# Mutating a nanobody against a YgjP-like metallopeptidase

The target was a YgjP-like metallopeptidase domain-containing protein from Vogesella.

Target sequence: MNARHGALTLTLPDGPVAVRLTRRQRQSVGIRIQRGEVEVIAPPGVSLAYLQEVLAKKRDWIAGHLARHRDSAGQQVAHPDMVLFAGENLQLHCHAAQRISARVEGSALHLAGPQLELPARRQAALVSWLQREAKRRFAERLQLWLPRAARPLSGWALSGARSRWGSCSGRGVVRLNWRLVQAPPAILDYVIAHELAHLLHMNHSKAFWAEVERLYPGWQGARQWLKQHGESLFHHG

Starting nanobody, numbered sequentially along its chain: QVQLQESGGGLVQPGGSLRLSCAASGTKIRDSLMGWYRQAPGKERELVASILGGGITHYAESVEGRFTISRDNVKNTLYLQMNSLKPEDTAMYYCRDIIRDSWGQGTQVTVSS

Co-folded model of the target and the binder:
Amino acid sequence: MNARHGALTLTLPDGPVAVRLTRRQRQSVGIRIQRGEVEVIAPPGVSLAYLQEVLAKKRDWIAGHLARHRDSAGQQVAHPDMVLFAGENLQLHCHAAQRISARVEGSALHLAGPQLELPARRQAALVSWLQREAKRRFAERLQLWLPRAARPLSGWALSGARSRWGSCSGRGVVRLNWRLVQAPPAILDYVIAHELAHLLHMNHSKAFWAEVERLYPGWQGARQWLKQHGESLFHHG
Amino acid sequence: QVQLQESGGGLVQPGGSLRLSCAASGTKIRDSLMGWYRQAPGKERELVASILGGGITHYAESVEGRFTISRDNVKNTLYLQMNSLKPEDTAMYYCRDIIRDSWGQGTQVTVSS
């Protein structure tokens, strides 16, 4: 089995879609769609031509699943000209200027600065703005929650971790993922409540979840939102 | 200085319906976690329903399928539509801004034949 991983392209009514190929020991070809990505899983000896034929036969099924994924409530599909901010999808407008600046106006984000026609420069400016907004907004939201915490907080900071939304150290330092500034504010609030509950209970015991419930009744909905939509918060890095 | 004012309570027969309203000031309900609670005579106050930013809702098991929480962000008003009311739904109903831990004064709901 020379290539365990590869790529294919499937032409759909809305245009071409990349399909990730994974080869492993199995009896048949499978198709998996997760987080808007298409994967075909195939035995090692199956030809690319046969895989293209299987994908073509399933194109309507694949297109339907991709469309339902994009249309899910609260789900936002990343687009080069769109930015999620506080649960709202903002149209990105870039402007030439000598200095970097950003302003939200209605449903638009106006990002001004040098060389924003270059995608890497645009992305860096956008991420920097999101992180500055996260620092400000998270400090404000945390101040609202602290009087309800059962134990005092030692400190807090932003995090860029890709594997978690928040953390609480044994010394009581809370870290909050800056990408949460893109989510509806109530989702940030859930992560805050979750990490504040860790001030009492370091593991995810029944007592921990009782404290989460005390702080944030209905937390299951917010947790489910992150499970379903959290990957969309990584579109811009 | 969050202020929450409930209205819409009253006397209703079993199987009937009521719609409670909670007018809010000093907070934007679209940006907060809002909830309805109730306290029956001799019992502890309990969560009935909550609504998150983005419109995600949560309901106590005892009211699921019968009650609907909603909001009007323009009027800054939280609602609870109560259908198929039962005698055990009799309680004082309270609106709460959960994040700011602010409560309304309550509105009485009485379900009796």

All structures and binding outcomes described here were computed, not measured.

## Step 1: L52->P and G54->P

With L52->P and G54->P in CDR2, predicted binding was much stronger, and this variant became the current lead. L52 had rested against the target's A186, Y216 and A222; in the shifted pose, P52 kept only Y216. Position 54 made no steady contact before or after. The prolines may have stiffened the loop in a useful shape, though neither could be credited alone.

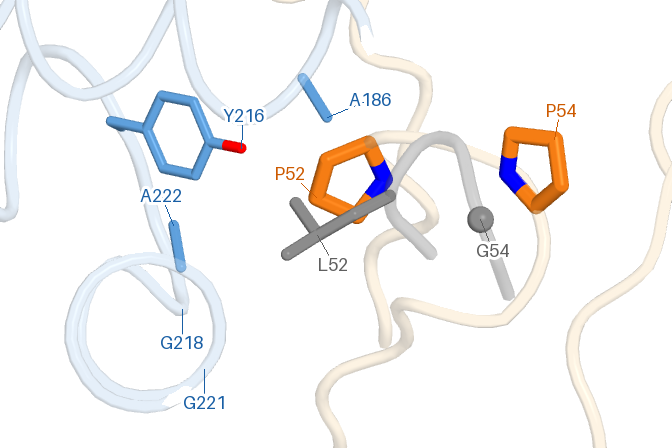
L52->P and G54->P near target A186, Y216 and A222, with old side chains gray, new ones orange and target residues blue. In every panel, a dashed line is a polar contact in that particular model; the text goes by what most predictions agree on, which may be fewer bonds.

## Step 2: P52->L and I98->V

Pairing P52->L with I98->V in CDR3 reduced predicted binding. The pose moved, and the restored leucine only grazed the target around Y216. V98 kept the backbone hydrogen bond to target R148 but, being shorter, lost the packing against P217. The binder's D31 and S50 also lost their hydrogen bonds to target R141 and P217.

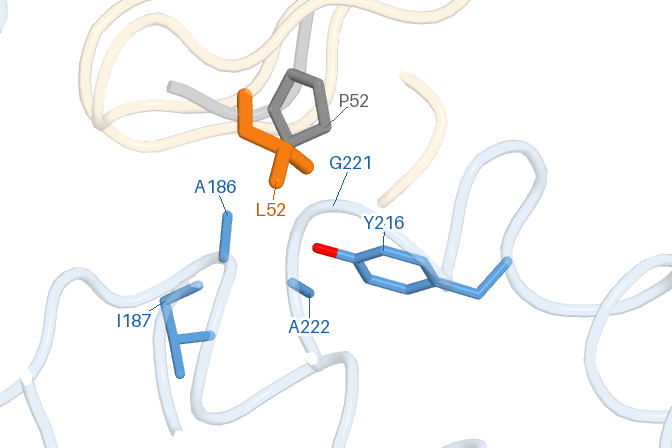
P52->L beside target A186, I187 and Y216.

## Step 3: P52->L and R100->P

P52->L with R100->P in CDR3 was predicted to be harmful. Position 52 traded target Y216 for G221 and A222, while P100 retained little of the arginine's contact with target L144. The binder's D31 and S50 hydrogen bonds disappeared again. Both returns to leucine hinted that proline suited position 52 better, but neither isolated it.

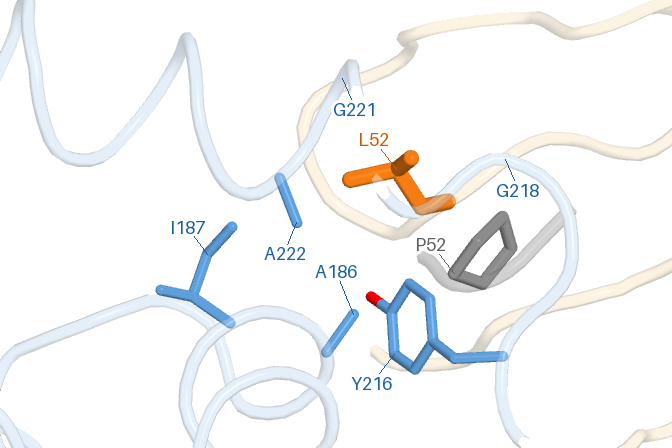
P52->L near target Y216, G221 and A222.

## Step 4: H58->L and I99->D

Predicted binding was far weaker after H58->L in CDR2 and I99->D in CDR3, and the binder could not be placed reliably. H58 had lain against target G218, and I99 against L144 and W145. Putting a charge against that hydrophobic pair was a plausible cause, since it would have to shed water without gaining a partner there.

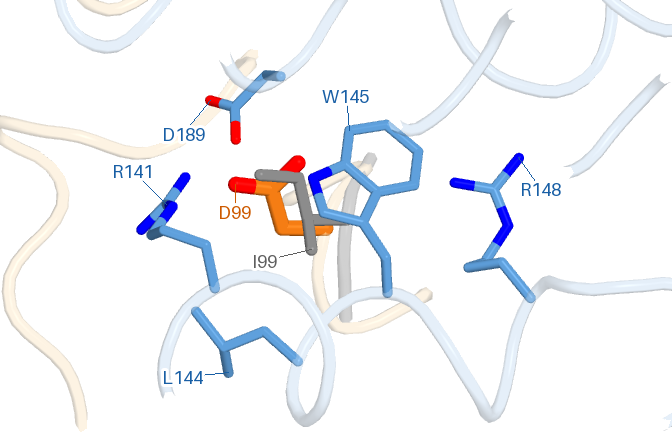
I99->D beside target L144, W145 and D189.

## Step 5: H58->W and R96->Y

H58->W and the CDR3 mutation R96->Y weakened predicted binding. Tryptophan preserved the contact with target G218. Tyrosine removed a positive charge from beside target R148, but made only glancing contact with it. Relieving that repulsion should have helped, so the contacts did not explain the result.

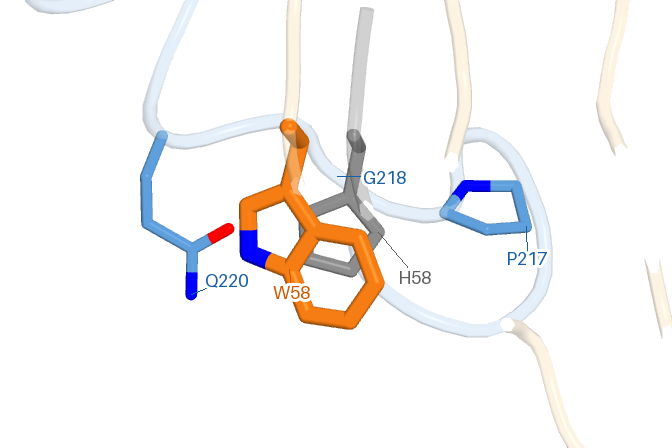
H58->W near target P217, G218 and Q220.

## Step 6: D31->N and R100->Y

Combining D31->N in CDR1 with R100->Y sharply reduced predicted binding. N31 kept the backbone hydrogen bond to target R141, but Y100 scarcely reached L144, and the binder's S50 lost its bond to P217. Removing a negative charge near R141 may have mattered, as may the looser CDR3 packing.

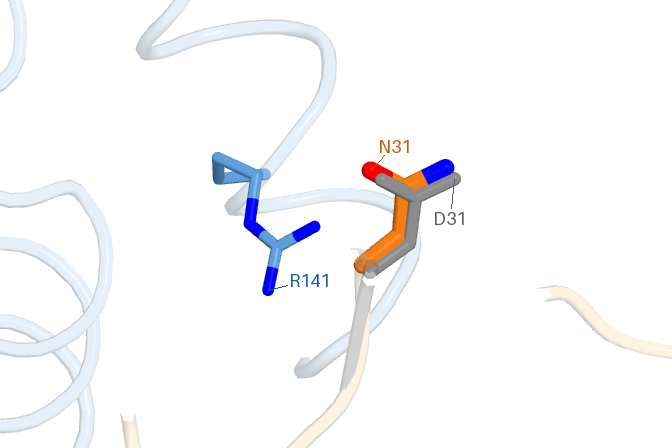
D31->N beside target R141.

## Step 7: L33->W and G53->V

L33->W in CDR1 and G53->V in CDR2 were together predicted to be very harmful, leaving no dependable pose. L33 had leaned on target Y216, while G53 had just brushed A186. Tryptophan may have been too bulky, or valine may have strained a turn that suited glycine.

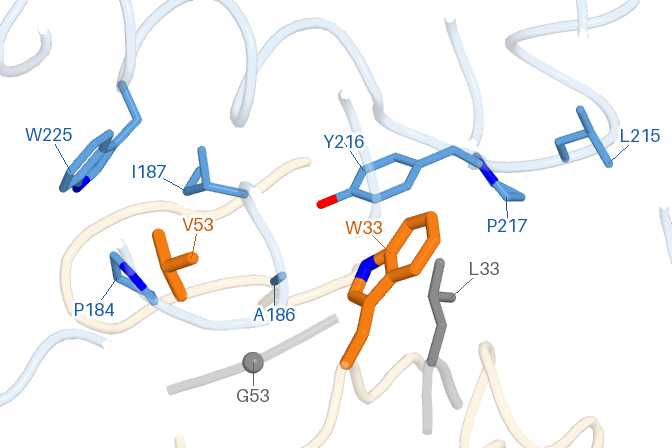
L33->W and G53->V near target A186, Y216 and P217.

## Step 8: G53->P and I99->V

Predicted binding was weaker with G53->P and I99->V. In a shifted pose, P53 settled against target A186 and I187, and V99 still met L144 and W145. These contacts gave no clear reason for the loss; a constrained backbone or valine's smaller surface could have contributed.

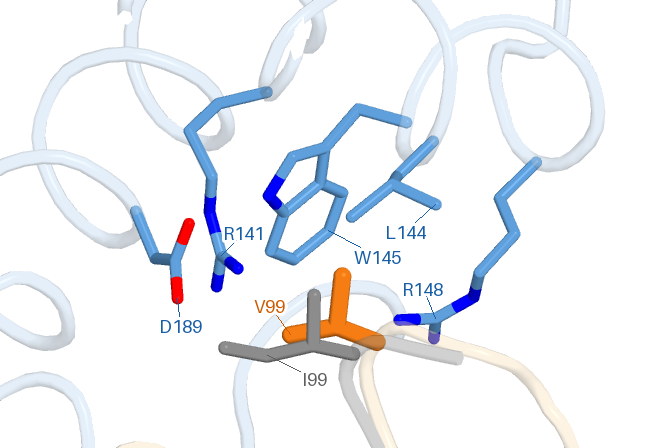
I99->V beside target L144 and W145.

## Step 9: S50->Y and I98->Q

S50->Y in CDR2, together with I98->Q, reduced predicted binding. The pose changed, and Y50 replaced serine's hydrogen bond to the target's P217 backbone with packing against Y216 and P217. Q98 kept isoleucine's contacts and added hydrogen bonds to the backbone of target R214 and L215. Those bonds perhaps failed to repay the cost of taking a polar side chain out of water.

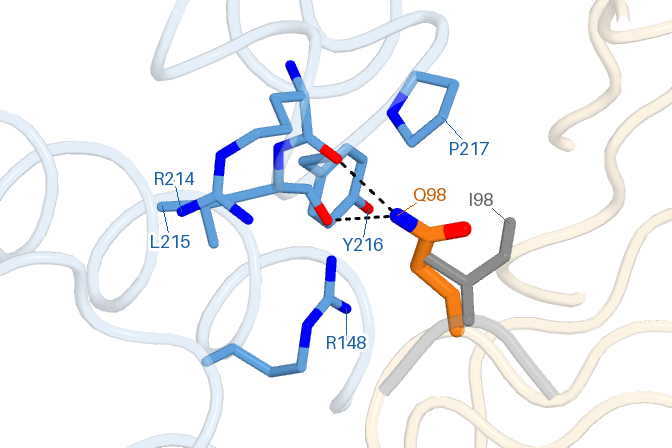
I98->Q among target R148, R214, L215 and P217.

## Step 10: L33->E and H58->W

After L33->E and H58->W, predicted binding was much weaker, and the binder's placement became uncertain. W58 had still reached target G218 in step 5, making glutamate the likelier culprit. It put a charge where leucine had offered a nonpolar surface to the target's Y216 ring.

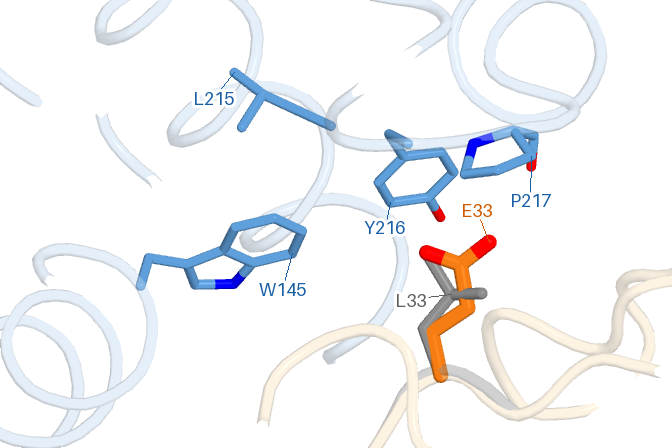
L33->E near target W145, Y216 and P217.

## Step 11: P52->R and R100->M

The pair P52->R and R100->M was predicted to be strongly harmful. No trustworthy pose emerged to show what became of their contacts with target Y216 and L144. A long, charged arginine probably fitted poorly where compact proline had sat, though methionine's share was unknown.

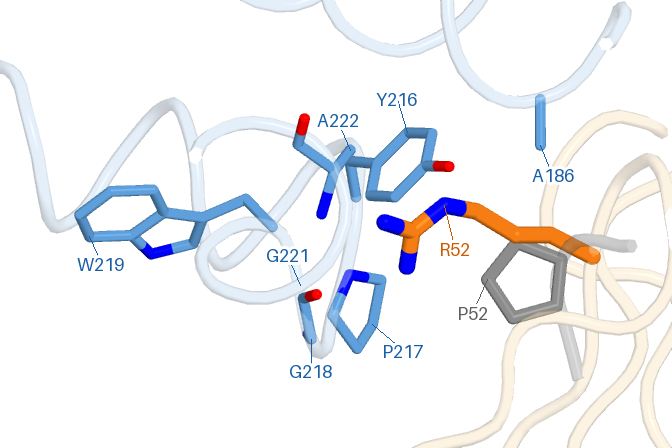
P52->R near target A186, Y216 and A222.

## Step 12: G53->N and R100->E

Predicted binding was greatly reduced by G53->N and R100->E. The binder shifted, bringing N53 against target P184 and leaving E100 only faintly touching L144. Every replacement of G53 had accompanied a loss, suggesting that the loop favored glycine, but the charge reversal at position 100 could also have been responsible.

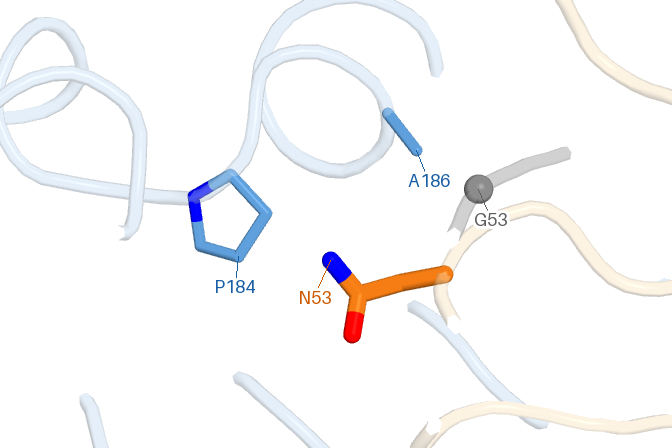
G53->N beside target P184 and A186.

## Step 13: P52->M and R100->H

P52->M with R100->H left predicted binding essentially unchanged, so the current lead stayed. M52 contacted target Y216 and A222, and H100 held on to L144. As the pose moved, the binder lost its D31 and S50 hydrogen bonds and I99's contact with L144. New packing of its P54 against target P184, I187 and W225 may have compensated.

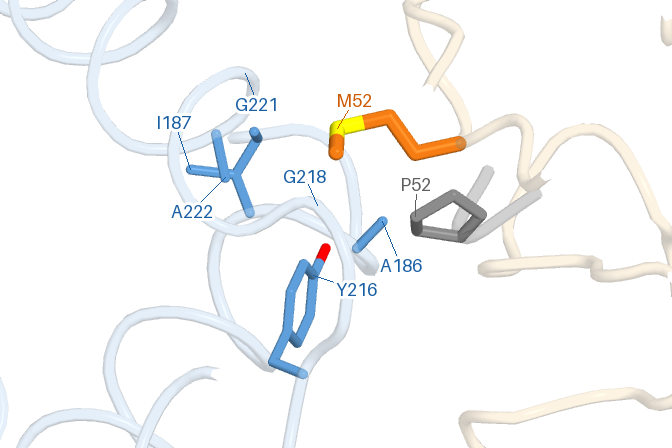
P52->M near target Y216 and A222.

## Step 14: H58->T and I99->E

H58->T and I99->E made predicted binding far weaker, with no convincing pose. As in step 4, an acid replaced the isoleucine facing target L144 and W145, and nearby target D189 may have repelled it. Both steps also removed the binder's H58, so the blame could not be separated.

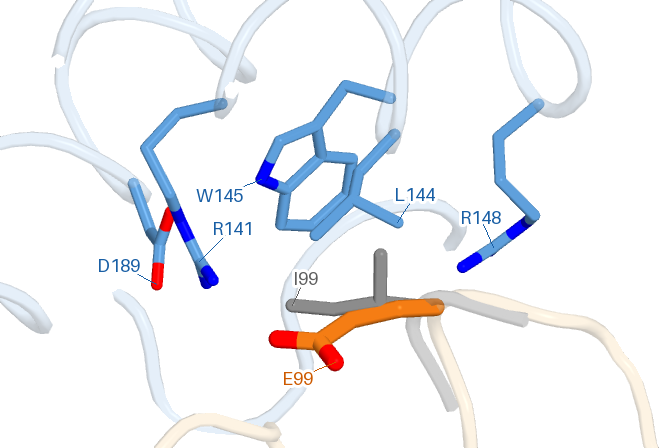
I99->E beside target L144, W145 and D189.

## Step 15: L33->F and I56->L

L33->F and the CDR2 mutation I56->L improved predicted binding, and both joined the current lead. Where L33 had met only target Y216, F33 also reached W145 and P217. Position 56 remained a light contact, spreading from target I187 to A186, Y216, G221 and A222. In the adjusted pose, the binder's H58 also gained P217. The phenyl ring bridging nonpolar surfaces seemed the likelier contributor, although it was not tested alone.

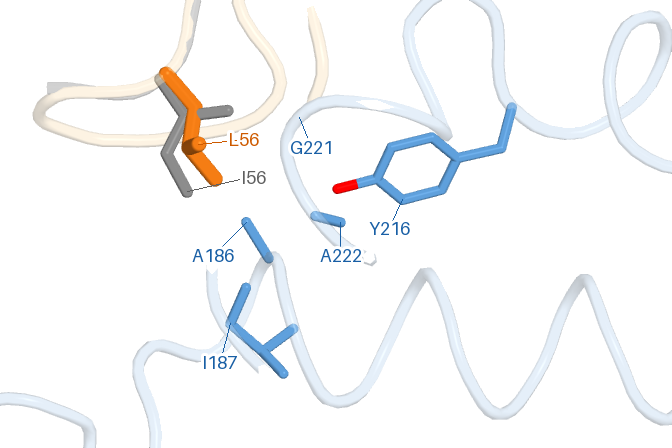
I56->L among target A186, I187, Y216, G221 and A222.

## Step 16: P52->V and I99->K

Against the new lead, P52->V and I99->K were predicted to be very harmful, and the complex could not be modelled with confidence. The replaced residues had contacted target Y216, L144 and W145. Charges of both signs had now fared badly at position 99, always alongside another mutation, suggesting a need for a hydrophobic side chain.

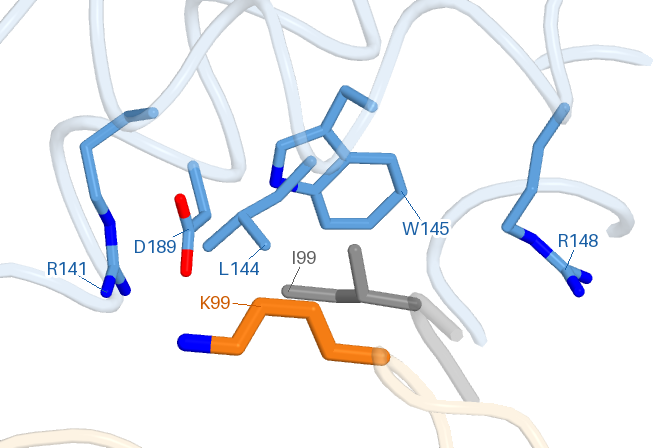
I99->K beside target L144, W145 and R148.

## Step 17: F33->V and P52->E

With F33->V and P52->E, predicted binding was much weaker and the pose was unreliable. Valine was probably too short to span target W145, Y216 and P217, while glutamate brought a charge to the spot where proline had met Y216.

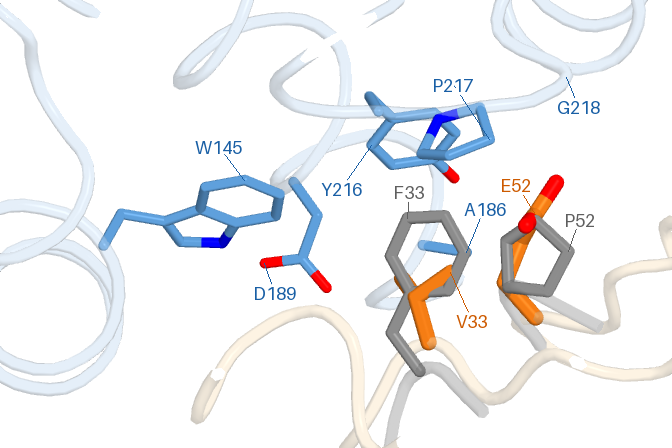
F33->V and P52->E near target W145, Y216 and P217.

## The resulting design

The best design came from step 15 and carried L33->F, L52->P, G54->P and I56->L. Its predicted binding was much stronger than the starting nanobody's, and its interface was modelled with confidence.

Final sequence: QVQLQESGGGLVQPGGSLRLSCAASGTKIRDSFMGWYRQAPGKERELVASIPGPGLTHYAESVEGRFTISRDNVKNTLYLQMNSLKPEDTAMYYCRDIIRDSWGQGTQVTVSS

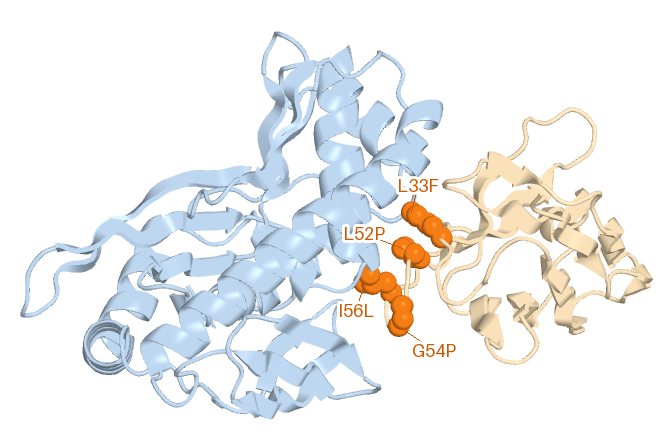
The final complex, with the target pale blue, the binder pale orange and the mutated side chains as orange spheres.

## What this target wants

The predictions favored nonpolar side chains around the target's Y216 and P217: phenylalanine at binder position 33 and proline at 52, supported by L47, H58 and I98. Methionine at 52 was tolerated alongside H100. At the target's L144 and W145, they favored isoleucine at binder position 99, with arginine or histidine at 100 maintaining contact with L144.

In CDR2, the preferred arrangement was P52, G53 and P54. Hydrogen bonds ran from the binder's S50 to the target's P217 backbone, and from the backbones of D31 and I98 to target R141 and R148.

Because mutations came in pairs, the cautions remained inferences. The predictions argued against charges at binder positions 33, 52 and 99, against tryptophan or valine at 33, and against replacing G53.